The target was the putative pre-16S rRNA nuclease of Neisseria meningitidis serogroup B: MHKIPKGTALAFDFGEARIGVAQGDAELGLSHPLSTVTGGSNDEKFAAIAKLVQEWQPRYFVVGLPVHTDGTKHEMTHLSRKFGRRLNGRFNLPVYWVDERLSSVYAESLLSEAQVFGKKRKSVLDQVAAQAILHGFFEGGPAECFNGREG

The starting antibody Fv, with heavy (HC) and light (LC) chains each numbered sequentially: VH: QVQLVQSGAEVKKPGASVKVSCKASGYTFTKYGINWMRQAPGQGLEWMGWIFPHSGFATYADKFQGRVTFTLDTSISTAYMELSRLRSDDTAVYYCARSDSGPVSIPENKFIWGQGTLVTVSS VL: DVVMTQSPLSLPVTLGQPASISCRSSQSILTRGGKNVLHWYLQKPGQSPQLLIYLASNRESGVPDRFSGSGSGTDFTLKISRVEAEDVGVYYCMQARRNRLTFGQGTKLEIK

Computed backbone of the complex, before any changes:
Amino acid sequence: MHKIPKGTALAFDFGEARIGVAQGDAELGLSHPLSTVTGGSNDEKFAAIAKLVQEWQPRYFVVGLPVHTDGTKHEMTHLSRKFGRRLNGRFNLPVYWVDERLSSVYAESLLSEAQVFGKKRKSVLDQVAAQAILHGFFEGGPAECFNGREG
Amino acid sequence: QVQLVQSGAEVKKPGASVKVSCKASGYTFTKYGINWMRQAPGQGLEWMGWIFPHSGFATYADKFQGRVTFTLDTSISTAYMELSRLRSDDTAVYYCARSDSGPVSIPENKFIWGQGTLVTVSS
Amino acid sequence: DVVMTQSPLSLPVTLGQPASISCRSSQSILTRGGKNVLHWYLQKPGQSPQLLIYLASNRESGVPDRFSGSGSGTDFTLKISRVEAEDVGVYYCMQARRNRLTFGQGTKLEIK
């Protein structure tokens, strides 16, 4: 069980082509889809994220860790960890990684609804996935914290 | 200075559809979520759902799922609510409301309301 | 969706006397962060609802201190210590947990 961080969070469903972004507040247990980051290069993606950071003034980041249902590594696990370290390095804010296997009934219903709508707009599906990650974090799911000084 | 101006009153027959518009001004339309509520004569408030203009993502209250659709025209800062298969108990004043801060009011508690649109459903 | 149940639905009160309104949710609206995402509104005749109390117990700016909110989890109370003529209207509780809003049925407060 993790101490609930105060303030606004940005959560990320990392993918190489698209990054879903959600925003929320842990004390209120509220989250919502926010935007989808695209771009051909890391610089373009992080420039878009920097605009979101400036606009929303998050106090920390949450990043989903995709793993297989049996706990074995997913090919994206390494890339998601690297993405979180870059977030910390660029913005000097704590990063929490959340195991995506441990979702609540509510988070699963959000994803199911999003899959119906996502047939029409994939960017919305990515954002709702980020929302579900953030909601799972707020419900006390396992999380690993990284702050660049904890080497 | 922030304003939400809704379309005028409508009279509809059972089985028809109605589409209420909500034109926003005085702020960046895509930055804030739009809630839709209704209030039947002499009755309490009902939340119908919410749409976020930046993403187009909409959430509908269980009671209205399958009958209501929220849409947007961001070029004119306007949100729409369409309710289909109208019944006489759909007679109500319909409101759009924007959260006072952020795309989700955190907390979701303070709203800027449109003036309301009376929809009367009678045979 | 979470169902919010208010009682009483009609509340006649003598000027200067206290009033109390109950609101019960079908599920807990207490977050893991310790906040009850429950708000109270007053809708005066011909007006849009206005916020009185947010997060169960916090008075909105400009709301007189005769209004207070309490409760946690599933049971919540709005109290008016001394009812004044300007307090007439319909009171609603509303929960906003998980970005889904539900209102209670409303309590019509009237002066006897």

All structures and binding outcomes described here were predicted by computation rather than measured.

Trial 1 combined HC P107M with LC R98V, and predicted affinity fell sharply from that of the starting design. LC Arg98 had rested against target Tyr106 and His135, hydrogen bonding to the tyrosine through its backbone, while HC Pro107 had only grazed target Leu28. The variant could not be placed reliably, so its contacts were unknown and neither mutation could be singled out.

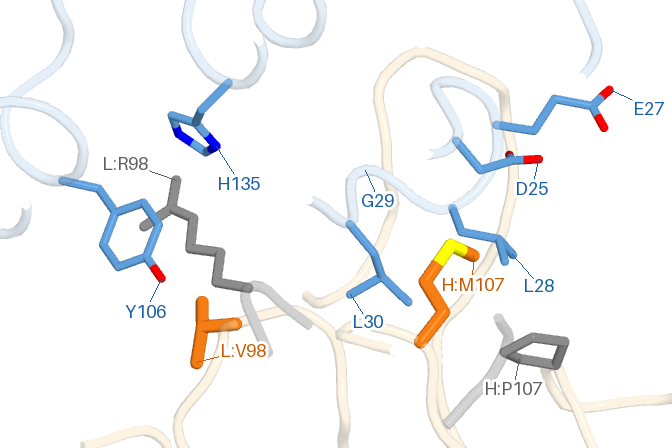
LC R98V and HC P107M overlaid on the earlier pose near target Leu28, Tyr106 and His135, with old side chains gray, new ones orange and target residues blue. In every panel, a dashed line is a polar contact in that particular model; the description keeps to bonds found in a majority of the models.

Trial 2, LC R32Y, was predicted to diminish binding greatly. The arginine had reached target Met1, Ile4, Glu139 and Gly140, whereas the tyrosine variant had no dependable pose. A flexible, positive side chain may suit this spot beside a glutamate better than a rigid ring.

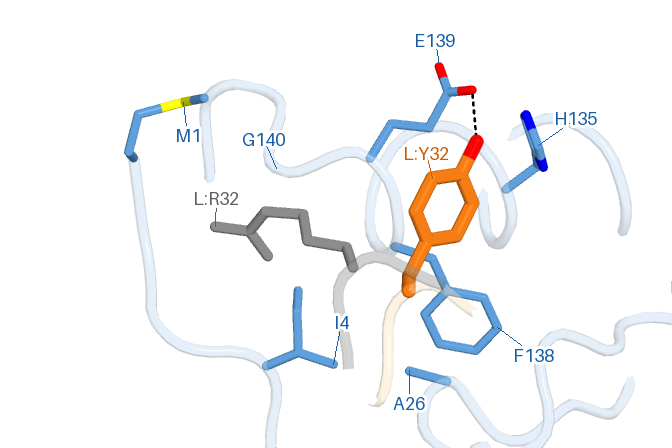
LC R32Y with target Met1, Ile4, Glu139 and Gly140.

In trial 3, HC S55E lowered predicted affinity. The serine's backbone hydrogen bond to target Arg121 gave way to a salt bridge with that residue and a hydrogen bond to target Gln127. These apparently favorable contacts did not explain the decline.

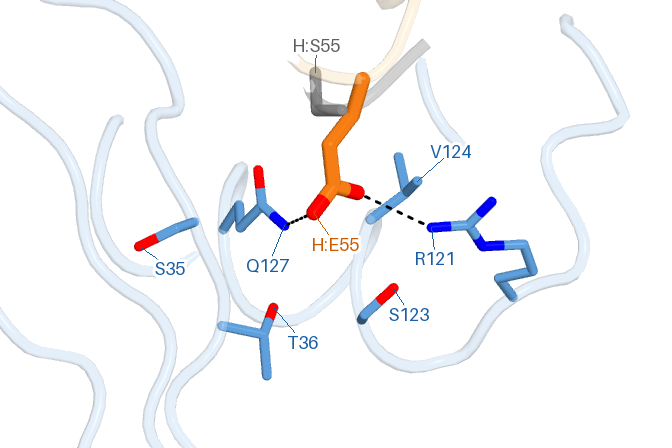
HC S55E with target Arg121, Val124 and Gln127.

Trial 4 paired HC S101L with LC G33A and was predicted to boost binding, becoming the current lead. HC Ser101 had made no lasting contact, but leucine reached target Gln23, Asp25 and Leu30. LC Ala33 sat more firmly against target Ile4 and Glu27 than glycine had. Added nonpolar bulk plausibly filled space at both sites, though the contributions were not separated.

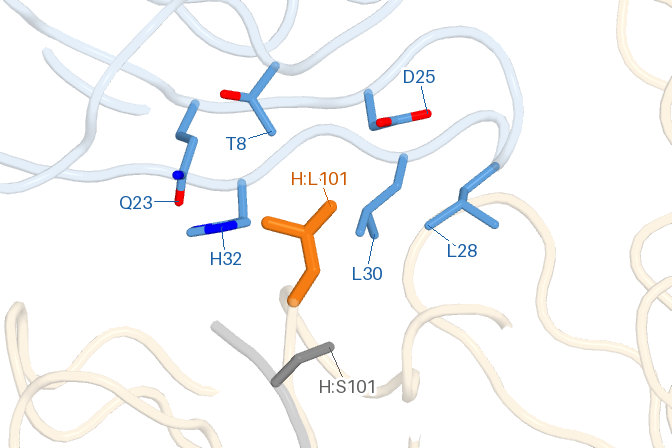
HC S101L near target Gln23, Asp25 and Leu30, with the old binder overlaid on the new pose.

Trial 5 introduced HC F57Y with the reversion HC L101S, and predicted affinity fell. HC Tyr57 kept the ring's contact with target Pro33 and added Val124 and Val128, while HC Ser101 lost the leucine's hold on target Gln23, Asp25 and Leu30. That loss was a plausible cause, but a cost from the tyrosine could not be excluded.

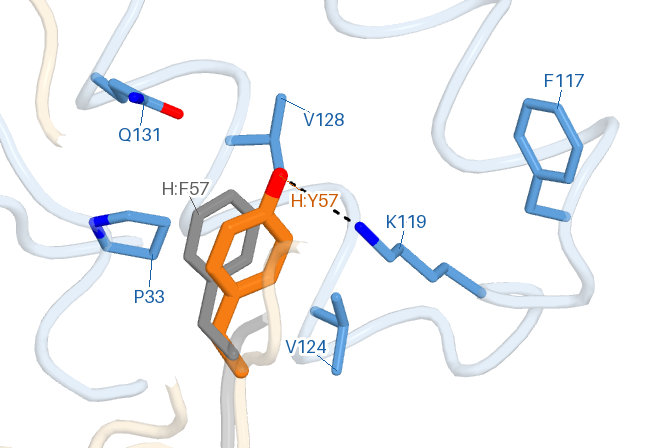
HC F57Y with target Pro33, Val124 and Val128.

With HC I106L, trial 6 was less likely to bind than the current lead, by the model. Leucine settled against target Leu28, which isoleucine had only brushed, and further contacts appeared elsewhere. The contacts offered no clear reason for the setback.

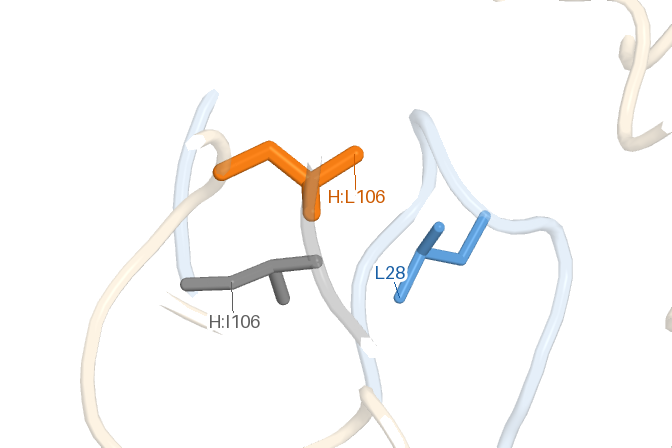
HC I106L near target Leu28, with the old binder overlaid on the new pose.

Trial 7, HC K31N, was predicted to diminish binding. Lysine had hydrogen bonded to the backbone of target Glu55 and leaned on Trp56. Asparagine kept only the tryptophan contact, perhaps because it was too short to reach that backbone.

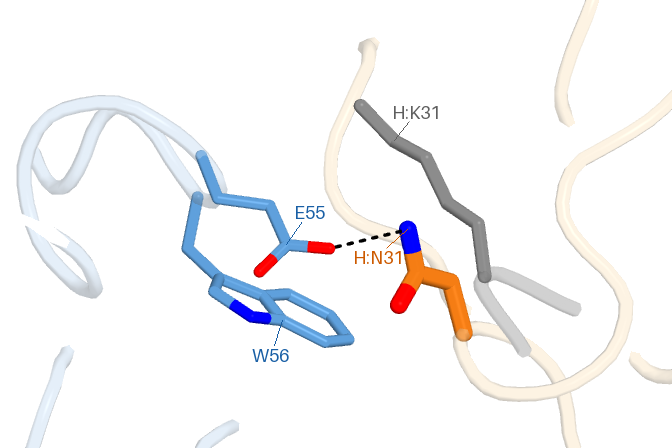
HC K31N with target Glu55 and Trp56.

Trial 8 made HC H54Y, and predicted affinity rose, so this variant became the current lead. Histidine had touched target Leu34 and Trp56. Tyrosine retained both, extended to Leu52 and hydrogen bonded to Glu55. Its larger ring and hydroxyl seemed well matched to a hydrophobic patch with an acidic edge, and as the only mutation it could be credited with the gain.

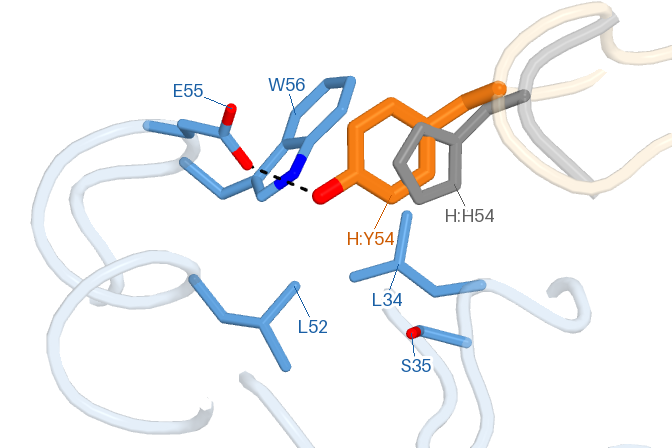
HC H54Y with target Leu34, Leu52, Glu55 and Trp56.

In trial 9, HC K31N together with LC A96S reduced predicted affinity. HC Asn31 stayed against target Trp56 and hydrogen bonded to Glu55, though no longer to its backbone. LC Ser96 skimmed target Leu28, where alanine had made no stable contact. Elsewhere, the salt bridge between LC Arg100 and target Glu113 disappeared, which may have added to the cost.

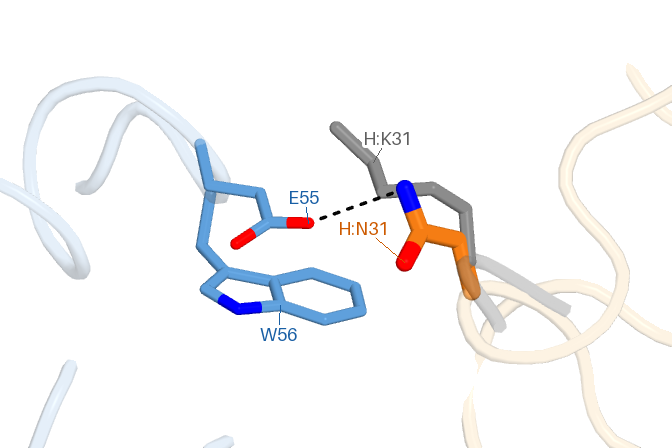
HC K31N beside target Glu55 and Trp56.

Trial 10 coupled the reversion LC A33G with LC A56L and was less likely to bind, by the model. LC Gly33 traded the alanine's contact with target Glu27 for a backbone-to-backbone hydrogen bond with Ala26. LC position 56 did not engage the target with either side chain. The result was consistent with a useful methyl group at LC position 33, although the leucine might have acted indirectly.

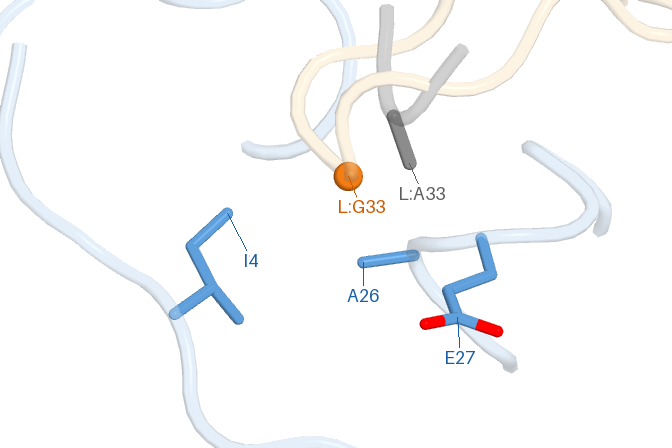
LC A33G with target Ile4, Ala26 and Glu27.

Trial 11 applied HC K31N alone to the current lead, now carrying HC Tyr54, and predicted affinity fell steeply. Asparagine again kept target Trp56 but lost the bond to the Glu55 backbone. New backbone bonds formed with target Gln115 and Phe117, while HC Leu101 left target Gln23 and LC Arg98 lost its bond to target Tyr106. Lysine was thus preferred over asparagine in both backgrounds, possibly for its reach and charge.

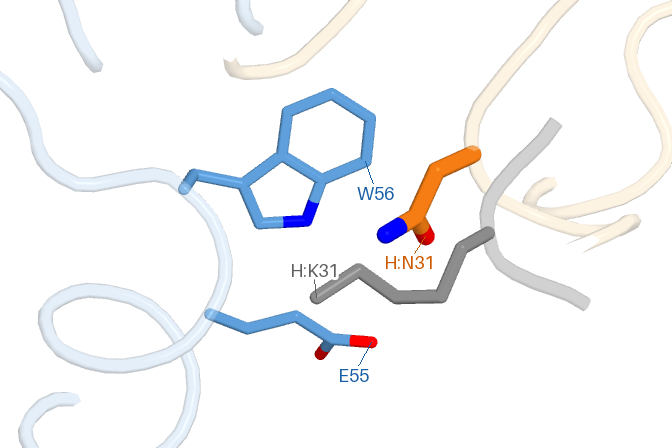
HC K31N near target Glu55 and Trp56.

LC K35N, in trial 12, was predicted to diminish binding. The lysine's salt bridge to target Glu27 was replaced by a hydrogen bond to that residue's backbone. The neutral amide stayed in contact but apparently could not make up for the charge pair.

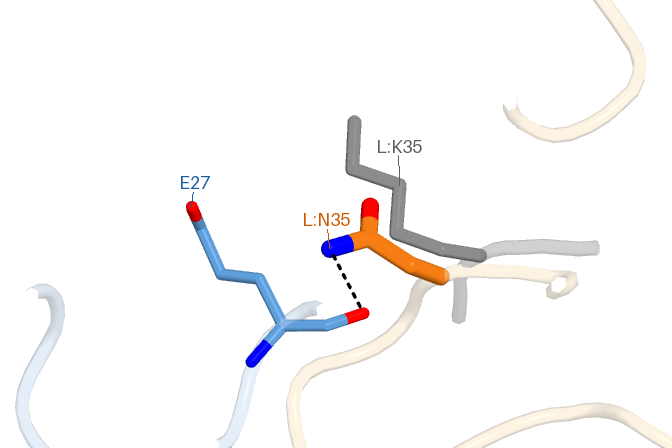
LC K35N with target Glu27.

Trial 13 joined HC L101S to LC R32Q, and predicted affinity dropped. HC Ser101 gave up target Gln23 and Leu30, while LC Gln32 kept target Glu139 but lost Met1, Ile4 and Gly140. The salt bridge from LC Arg100 to target Glu113 also vanished. Both mutations thinned the interface, so either could have been responsible.

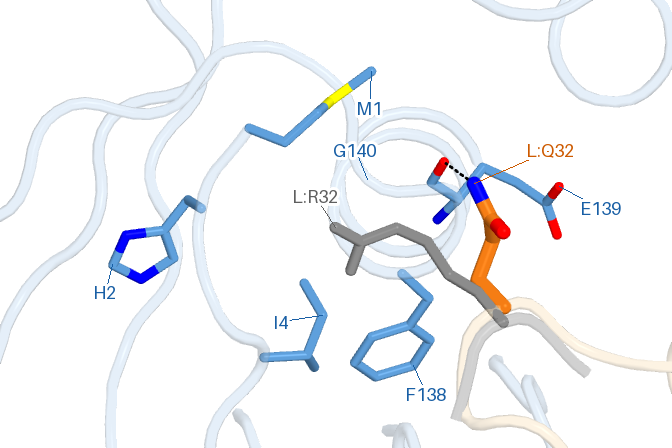
LC R32Q with target Met1, Ile4, Glu139 and Gly140.

Trial 14, carrying HC W50S and HC Y54K, was less likely to bind, by the model. HC Ser50 lost the tryptophan's contact with target His32. HC Lys54 kept target Leu34 and formed a salt bridge with Glu55, but no longer covered Leu52 or Trp56. The new charge pair appeared insufficient to offset the removal of both aromatic side chains.

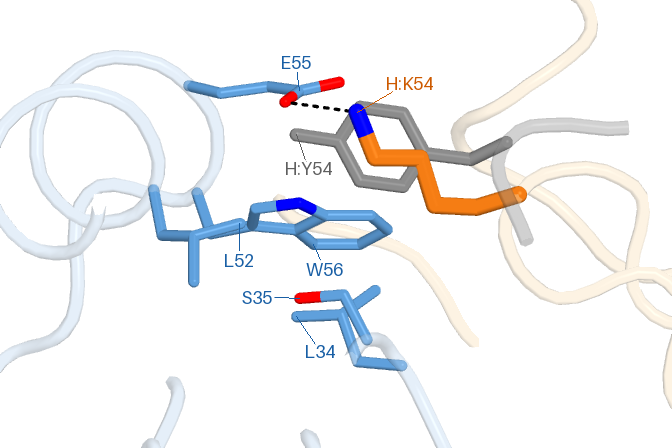
HC Y54K with target Leu34, Leu52, Glu55 and Trp56.

In trial 15, HC P103L plus LC T31Y was predicted to diminish binding severely. HC Leu103 lost the proline's faint contact with target Leu30. LC Tyr31 hydrogen bonded to the backbone of target Gly29, where threonine had bonded to that of Glu27, and both LC Ala33 and LC Lys35 lost packing against target Glu27. The bulky ring may have displaced this light-chain loop, though removing the proline could also have altered HC CDR3.

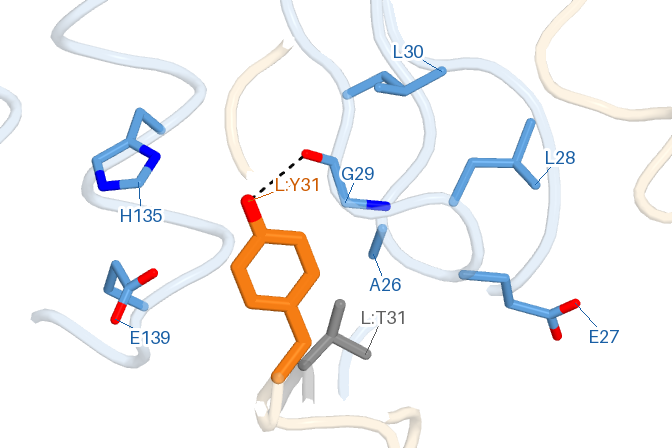
LC T31Y with target Glu27, Leu28 and Gly29.

Trial 16 combined HC D100P with HC V104S, and predicted affinity rose, making it the current lead. Proline lay against target Leu28 and Leu30, where aspartate had made no persistent contact. HC position 104 went from lightly touching those leucines to lightly touching target Thr8. The pose shifted, and HC Lys31 exchanged its bond to the target Glu55 backbone for a salt bridge. A nonpolar ring plausibly suited the leucines better than a carboxylate, but neither mutation was tested alone.

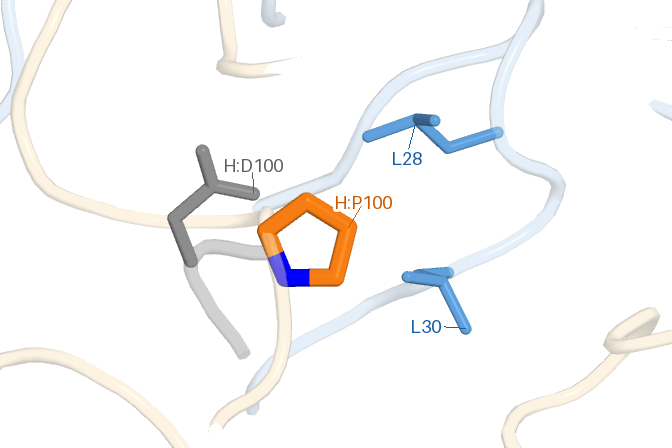
HC D100P near target Leu28 and Leu30, with the old binder overlaid on the new pose.

Trial 17 paired HC K31Q with HC P107I and left predicted affinity about unchanged, so the current lead was kept. HC Gln31 retained target Trp56 but lost the Glu55 salt bridge. HC Ile107 gave up the proline's contacts with target Thr8, Asp25 and Leu28, and HC Ser105 lost its bonds to target Thr8 and Arg59. HC Trp50 gained target Pro33, but the contacts did not explain why so many losses were tolerated.

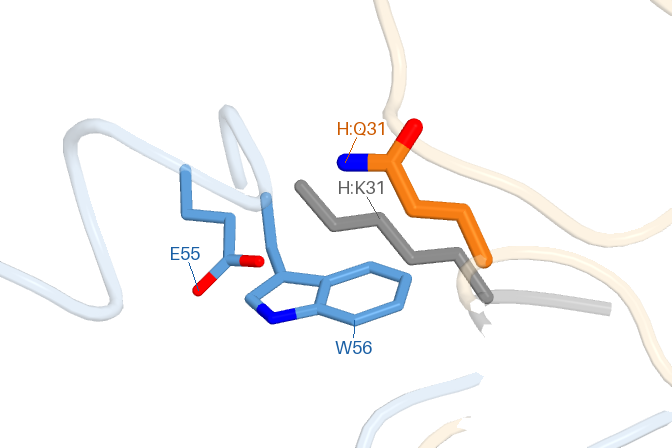
HC K31Q with target Glu55 and Trp56.

The best design overall came from trial 16 and carried HC H54Y, D100P, S101L and V104S with LC G33A. It had a confidently modelled interface and was predicted to be far more likely to bind than the start: VH: QVQLVQSGAEVKKPGASVKVSCKASGYTFTKYGINWMRQAPGQGLEWMGWIFPYSGFATYADKFQGRVTFTLDTSISTAYMELSRLRSDDTAVYYCARSPLGPSSIPENKFIWGQGTLVTVSS VL: DVVMTQSPLSLPVTLGQPASISCRSSQSILTRAGKNVLHWYLQKPGQSPQLLIYLASNRESGVPDRFSGSGSGTDFTLKISRVEAEDVGVYYCMQARRNRLTFGQGTKLEIK

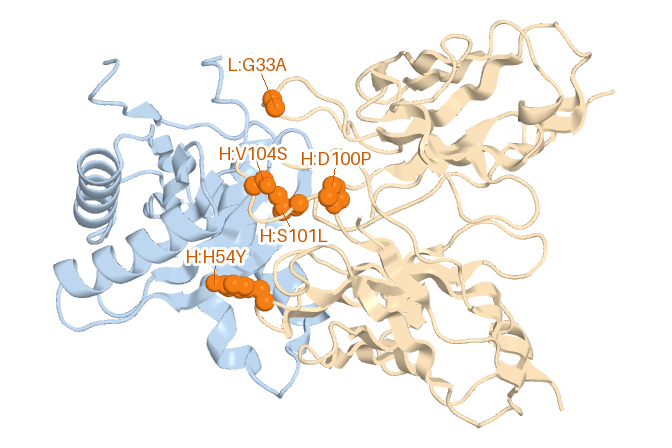
The final complex, with the target pale blue, the binder pale orange and side chains that differ from the start as orange spheres.

Overall, the predictions favored nonpolar and aromatic coverage of the target strand from Leu28 to Leu34 and the nearby Trp56. The clearest case was tyrosine at HC position 54, covering target Leu34 and Trp56 while hydrogen bonding to Glu55. HC Trp50, Phe52 and Phe57 supplied further rings around target His32 and Pro33. HC Pro100 and Leu101 against target Leu30, and the small LC Ala33 beside target Glu27, were also favored, though only in paired mutations.

Around this core, the predictions favored long, positive side chains near the target's glutamates: HC Lys31 by Glu55, LC Lys35 by Glu27, and LC Arg32 between the target's N-terminus and the stretch around Glu139. In the final model, LC Arg97 and Arg98 formed salt bridges with target Glu139, as did LC Arg100 with target Glu113. The predictions disfavored asparagine in place of either lysine, tyrosine at LC position 32, glutamate at HC position 55 and leucine at HC position 106, along with pairs that included LC T31Y, LC R98V or HC W50S. An added contact or salt bridge was not, by itself, a reliable sign of higher predicted affinity.